Student: The target is an oxidoreductase molybdopterin-binding domain-containing protein from an unclassified Ammoniphilus, possibly just one domain of it.

Target sequence: MDWKLCITDPSQEKRIISLEDMERWKDASVPVEDVVPGKQAEAVYLKKIFEELNIPMKNFTQAKVEAEDGFSQQVDRENLETSFLVYKQKGELLTKGFPARLYVPSAPDCLNVKSVVLIELN

Starting nanobody, numbered sequentially along the chain: DVQLVESGGGLVQPGGSLRLSCAASGDILMILSMGWYRQAPGKQRELVATISLSGSIKYADSVKGRFTISRDNAKNTVYLQMNSLRPEDTAVYYCNARVITSNLPSQDYWGQGTLVTVSS

Modelled complex:
Amino acid sequence: MDWKLCITDPSQEKRIISLEDMERWKDASVPVEDVVPGKQAEAVYLKKIFEELNIPMKNFTQAKVEAEDGFSQQVDRENLETSFLVYKQKGELLTKGFPARLYVPSAPDCLNVKSVVLIELN
Amino acid sequence: DVQLVESGGGLVQPGGSLRLSCAASGDILMILSMGWYRQAPGKQRELVATISLSGSIKYADSVKGRFTISRDNAKNTVYLQMNSLRPEDTAVYYCNARVITSNLPSQDYWGQGTLVTVSS
Repeated sequence: MDWKLCITDPSQEKRIISLEDMERWKDASVPVEDVVPGKQAEAVYLKKIFEELNIPMKNFTQAKVEAEDGFSQQVDRENLETSFLVYKQKGELLTKGFPARLYVPSAPDCLNVKSVVLIELN
Repeated sequence: DVQLVESGGGLVQPGGSLRLSCAASGDILMILSMGWYRQAPGKQRELVATISLSGSIKYADSVKGRFTISRDNAKNTVYLQMNSLRPEDTAVYYCNARVITSNLPSQDYWGQGTLVTVSS
């Protein structure tokens, strides 16, 4: 399985996140039980990804989150602070929502985006 | 930049089979989808089959059950197995890919096309 996710940083440089990166950065403290039945999901906070890529959150004000089918959603920086990507469920890569589902707990209506392939920081 | 190279077209009798291949190369960070379109003389280009990053597949109704799309991610290659070919399948077949490159937003790229002729 060729797991990839692209981040475009504020300087317009494109960064590729691998499955190995997600395995290194996954965080058991992410509250996945609120959004995934069974509570057997693996997730990474977006802010962890930004920290590992050396992208200070002060350098952008929002993210455009794009799904594989072209659907996109803008998310303000303030709502990204607690946002996370789920990339595994029950120890397996997602079948629905591959490569990852974004959850934005602080946004109205519990915003989520399936099959996220690109996040552009502006 | 990004190049798509098709192969496998040709002349075949009705009821026959052909397998098309398309390899993508160049400045490729990520392929979001690959697929096949076709254009018969005097007609608009139409979708035949696509396969997305997640493995989601779509077929035109006219080819469903006869054509099979598949891919080899290691080779950035997509295949179209065409069985039970009919004269109305005669067209130039074009490979398409939606690609993220190092310098541009995601874009569609097209091959030059490969001719498939189904005739007695």

Tutor: Every structure and binding outcome here is computed rather than measured.

Student: What does S54A do in the nanobody's CDR2?

Tutor: It is predicted to diminish binding. Serine hydrogen-bonds to the target's E68 through both backbone and side chain, and rests against target F98. Alanine keeps the F98 contact but loses the bonding, which suggests that the hydroxyl helps hold this loop to the acidic E68. The starting design remains the current lead.

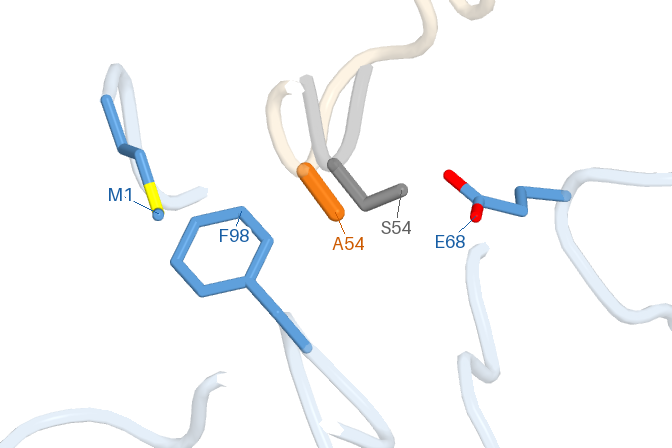
S54A near target M1, E68 and F98, with the old side chain gray, the new one orange and target residues blue. Here and below, any dashes link polar atoms that lie close in one sampled model; the discussion ignores those that don't recur across predictions.

Student: What about M30I, in CDR1?

Tutor: The modelled interface deteriorates. Methionine lies against target K4, L5 and V117, whereas the shorter, branched isoleucine misses V117. Elsewhere in the binder, S52 loses its hydrogen bond to target E68, and I100 leaves target C6 and K14. Methionine's reach may help seat the whole nanobody, and it stays.

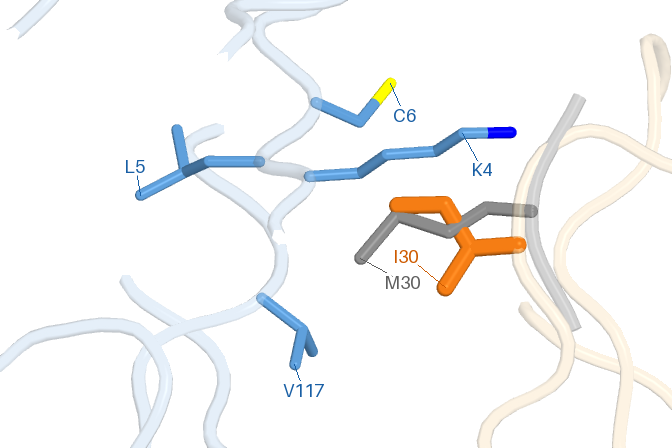
M30I with target K4, L5, C6 and V117.

Student: And L32M, in the same loop?

Tutor: This variant is predicted to bind more weakly, so leucine is kept. Leucine touches target V117. Methionine adds target E66 and E68, while binder S52 settles against E68 and binder R98 forms a salt bridge with E66. These added contacts do not explain the loss.

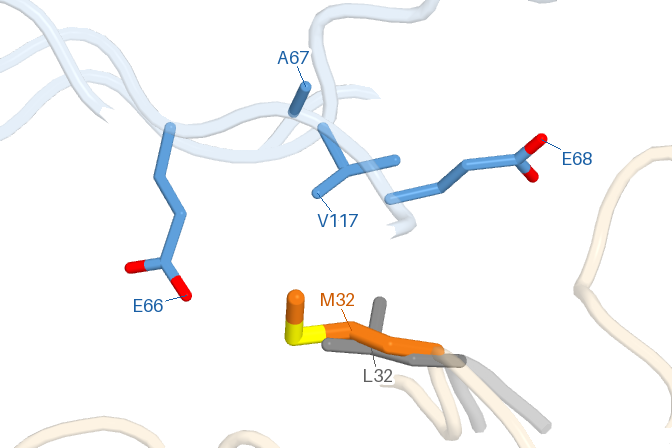
L32M with target E66, A67, E68 and V117.

Student: How does L29Y fare, also in CDR1?

Tutor: It brings a large predicted loss and is dropped. Leucine sits against target K14, and its backbone hydrogen-bonds to target K4. With tyrosine, the model cannot place the nanobody reliably, so there are no new contacts to interpret. The ring may be too bulky here, but that is a guess.

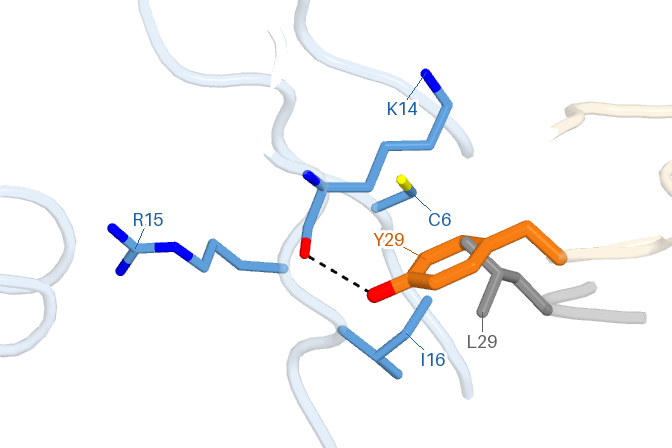
L29Y with target C6, K14, R15 and I16.

Student: What happens with P105A in CDR3?

Tutor: The variant is less likely to bind, by the model. Proline only grazes target K14, and alanine grazes K14, L118 and E120, so the contacts offer little explanation. The current lead keeps its proline.

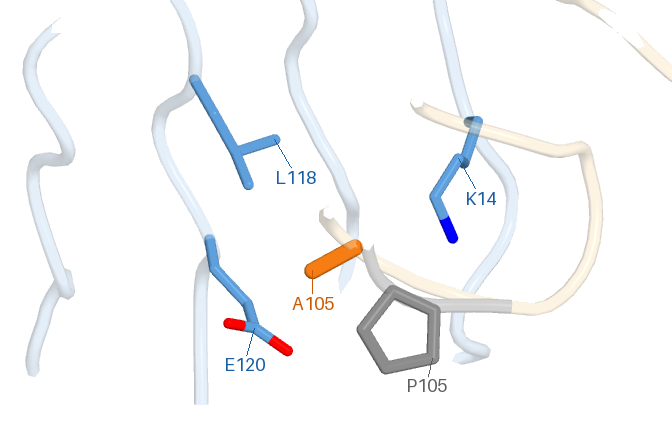
P105A with target K14, L118 and E120.

Student: And L53N, in CDR2?

Tutor: Predicted binding is about the same. Leucine lightly brushes target D2, E68, F98, P99 and V117, while asparagine makes a hydrogen bond to the backbone of D2. A polar bond seems to be an even trade for loose, largely nonpolar contact, and the substitution is not carried forward.

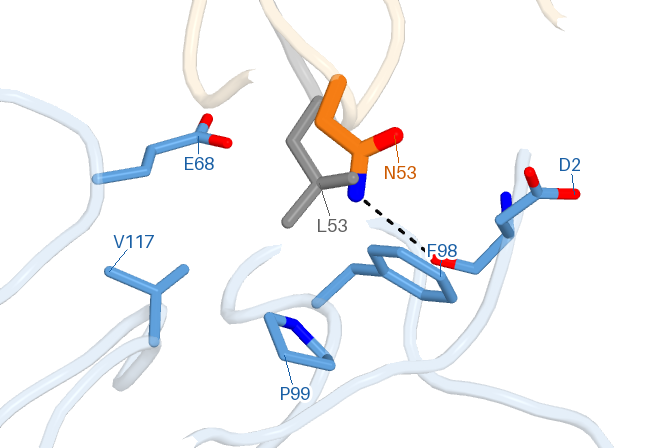
L53N with target D2, E68, F98, P99 and V117.

Student: What does M30L do?

Tutor: It is a predicted loss. Of methionine's contacts with target K4, L5 and V117, leucine retains only K4. Leucine and isoleucine are both hydrophobic and both miss V117, so this site probably needs a long, flexible chain as well as greasiness. M30 stays.

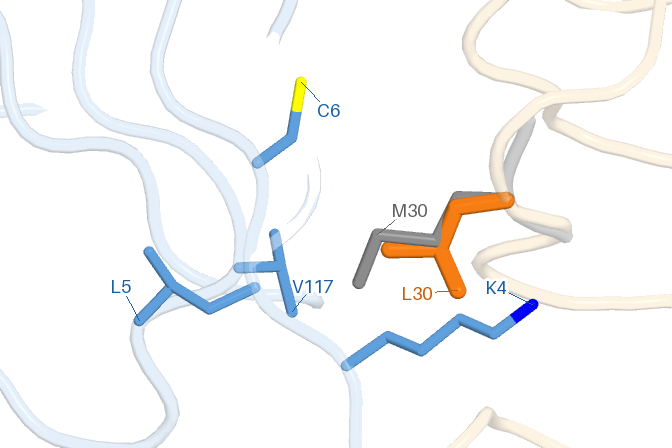
M30L with target K4, L5, C6 and V117.

Student: How about S52F, in CDR2?

Tutor: It is predicted to boost binding. Serine's hydrogen bond to target E68 gives way to a phenyl ring lying against E68 and D69, and binder R98 gains a salt bridge with target E66. Even acidic residues have carbon atoms a ring can cover, which may be worth more than an exposed hydrogen bond. The S52F variant becomes the current lead.

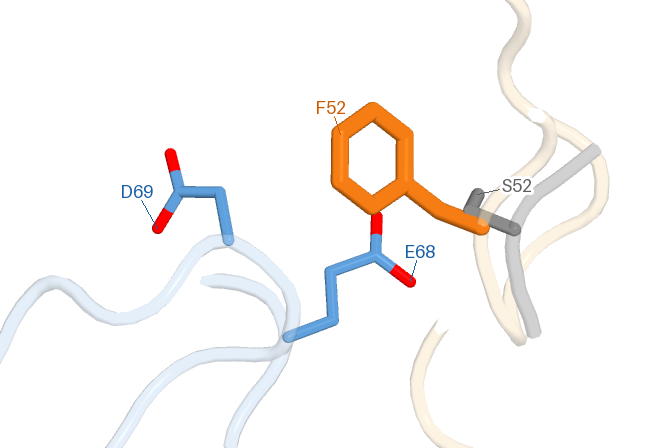
S52F with target E68 and D69.

Student: What does S54A do with F52 in place?

Tutor: The modelled interface deteriorates sharply. Alanine keeps the backbone hydrogen bond to target E68 and the contact with target F98, but cannot make serine's side-chain bond to E68. Binder R98 also loses a hydrogen bond to the E68 backbone. The missing hydroxyl is common to both S54A variants, making it the likely cause. S54 is retained.

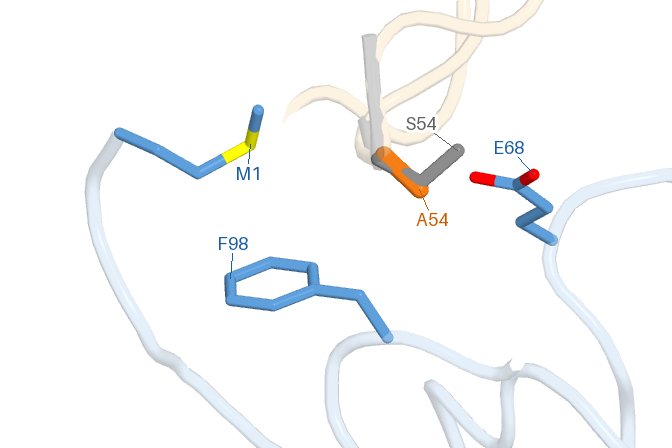
S54A in the F52 background, with target M1, E68 and F98.

Student: And L32I?

Tutor: This variant is predicted to bind more tightly. Isoleucine preserves leucine's contact with target V117 and adds E68, although binder R98 gives up its hydrogen bond to the E68 backbone. Methionine also reached E68 without benefit, in the starting design, so the advantage may lie in isoleucine's compact, less flexible shape. The current lead now carries S52F and L32I.

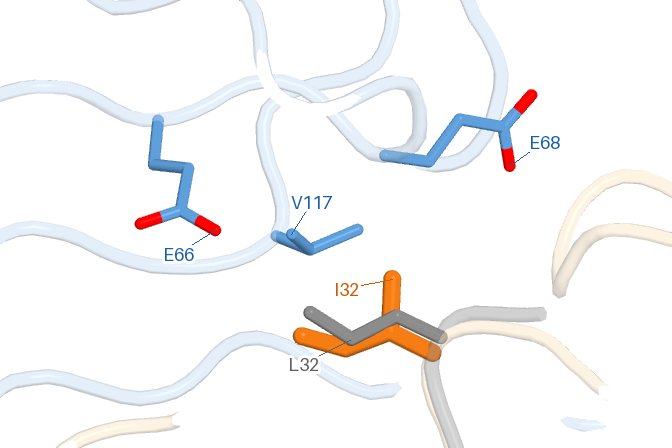
L32I with target E66, E68 and V117.

Student: What comes of L104F in CDR3?

Tutor: The model sees essentially no change, and leucine stays. Its backbone hydrogen-bonds to target K14, whereas phenylalanine only skims that residue, and binder T101 loses its own backbone bond to K14. Those bonds may contribute less than their appearance suggests.

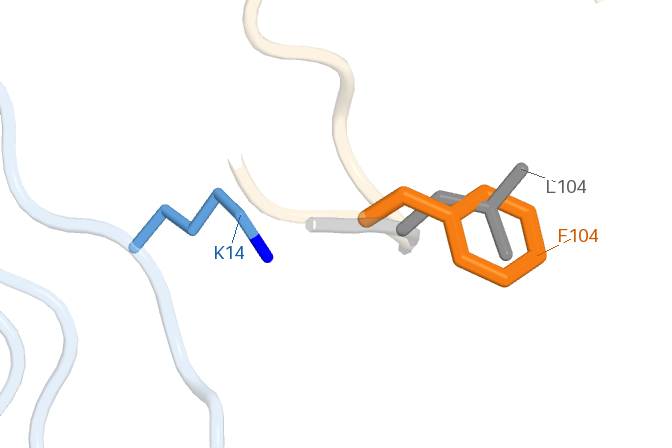
L104F with target K14.

Student: And I100R, in that loop too?

Tutor: It is predicted to bind far more weakly. Isoleucine nestles against target C6, K14 and L118. Arginine keeps these contacts and hydrogen-bonds to target T8, but brings its positive charge near that of K14. The binder's backbone bonds to K14 shift from T101 and L104 to S102, and binder I32 gains contact with L118. Since L104F shed the T101 and L104 bonds harmlessly, repulsion in a partly hydrophobic site is the likelier cause. I100 remains.

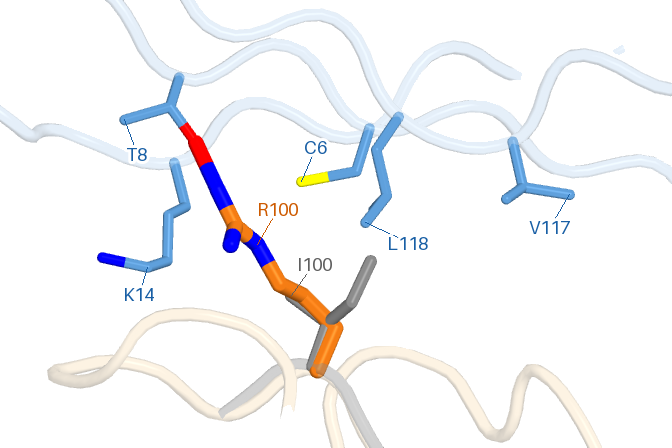
I100R with target C6, T8, K14, V117 and L118.

Student: What about S102T, further along CDR3?

Tutor: The modelled interface holds steady. Serine has only glancing contact with target K14, and threonine is similarly loose with Q12 and K14. The extra methyl group apparently finds little to touch, and the current lead is unchanged.

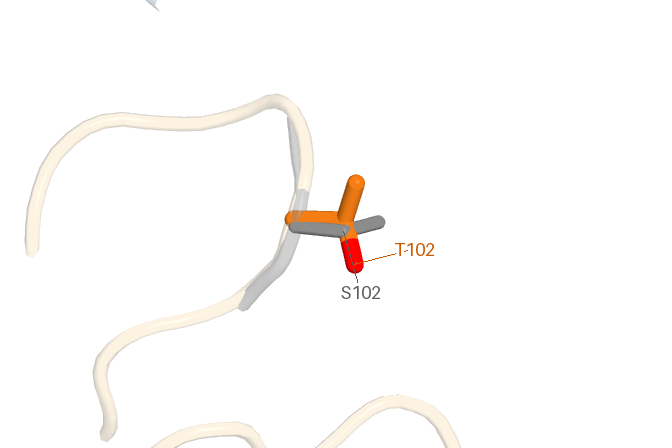
S102T, with no target residue close enough to be drawn.

Student: How does F52I turn out?

Tutor: The variant is much less likely to bind, by the model. Phenylalanine covers target E68 and D69, but isoleucine scarcely reaches E68. Binder L53 and S54 also lose their hydrogen bonds to E68, though L53 gains contact with target F98. Hydrophobicity alone seems insufficient, and the broad ring may help position CDR2 for those bonds. F52 is kept.

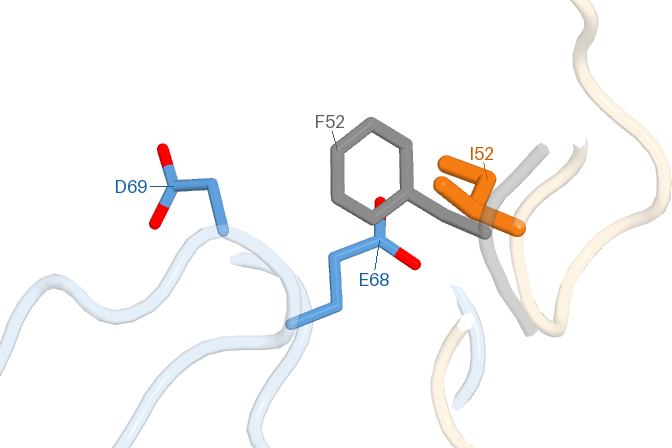
F52I with target E68 and D69.

Student: And L53F, next to it?

Tutor: That is a predicted gain. In the current lead, leucine contacts target P99 and makes a backbone hydrogen bond to target E68. Phenylalanine keeps both and extends to target K4, F98 and V117, while binder L29 gains a backbone bond to K4. The ring probably fills a mostly nonpolar patch that neither leucine nor asparagine covers well. L53F joins S52F and L32I in the current lead.

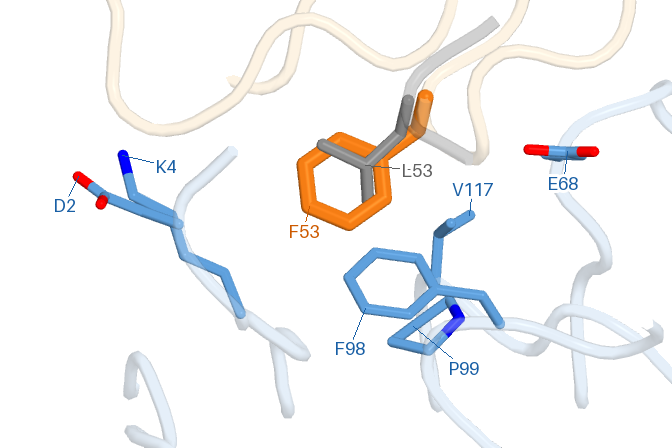
L53F with target D2, K4, E68, F98, P99 and V117.

Student: What does S56Y do, also in CDR2?

Tutor: Predicted binding hardly moves. Serine and tyrosine each make only marginal contact with target E68, so a ring here seems to find no surface to cover. The substitution is left out.

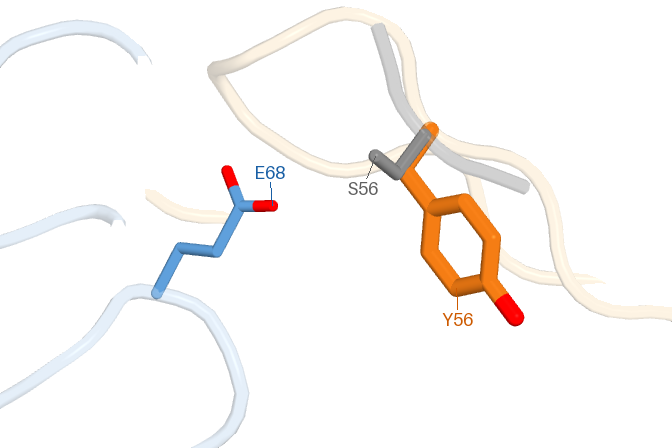
S56Y with target E68.

Student: And P105G?

Tutor: It leaves predicted binding about level, and proline stays. Proline brushes target K14 and E120, glycine also brushes L118, and binder T101 loses its backbone bond to K14. Because flexible glycine is tolerated, lost rigidity is a poor explanation for the P105A result, although the two were made in different backgrounds.

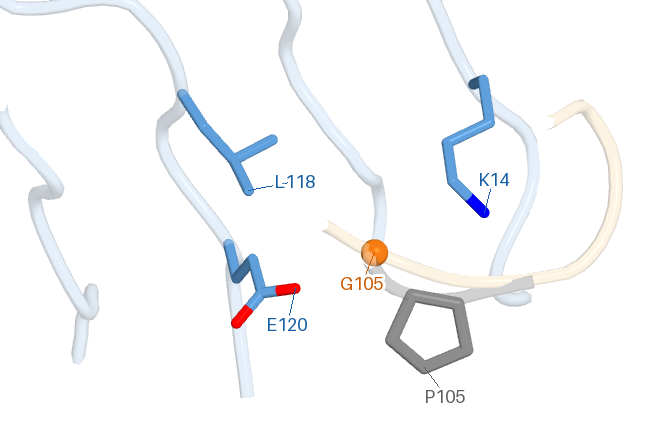
P105G with target K14, L118 and E120.

Student: Which design comes out best overall?

Tutor: The one carrying L32I, S52F and L53F. It is predicted to bind far more tightly than the starting nanobody, and the model is confident in its interface.

Final sequence: DVQLVESGGGLVQPGGSLRLSCAASGDILMIISMGWYRQAPGKQRELVATIFFSGSIKYADSVKGRFTISRDNAKNTVYLQMNSLRPEDTAVYYCNARVITSNLPSQDYWGQGTLVTVSS

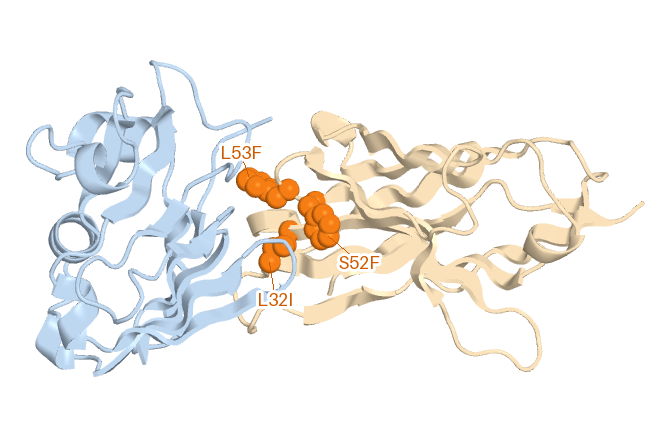
The whole final complex, with the target pale blue, the binder pale orange and the side chains that differ from the start as orange spheres.

Student: So what does this target want from a binder?

Tutor: The predictions favor a CDR2 fitted closely around target E68. That means an aromatic ring at binder position 52 over E68 and D69, another at 53 against target K4, F98, P99 and V117, and a serine at 54 whose hydroxyl bonds to E68.

In CDR1, they favor hydrophobic side chains of particular shapes: leucine at 29 beside target K14, a long methionine at 30 reaching target V117, and a compact isoleucine at 32 against target E68 and V117. In CDR3, they favor nonpolar isoleucine at 100 against target C6, K14 and L118. Binder R98 pairs with target E66, though no variant isolates that salt bridge's value. Binder positions 56, 102 and 104 tolerate the substitutions tried without gain, and 105 gives mixed results.

The largest predicted losses mark what to avoid in the binder: tyrosine at 29, a positive charge at 100 next to target K14, and removal of the ring at 52 or the hydroxyl at 54. The model also disfavors branched replacements for M30 and methionine at 32.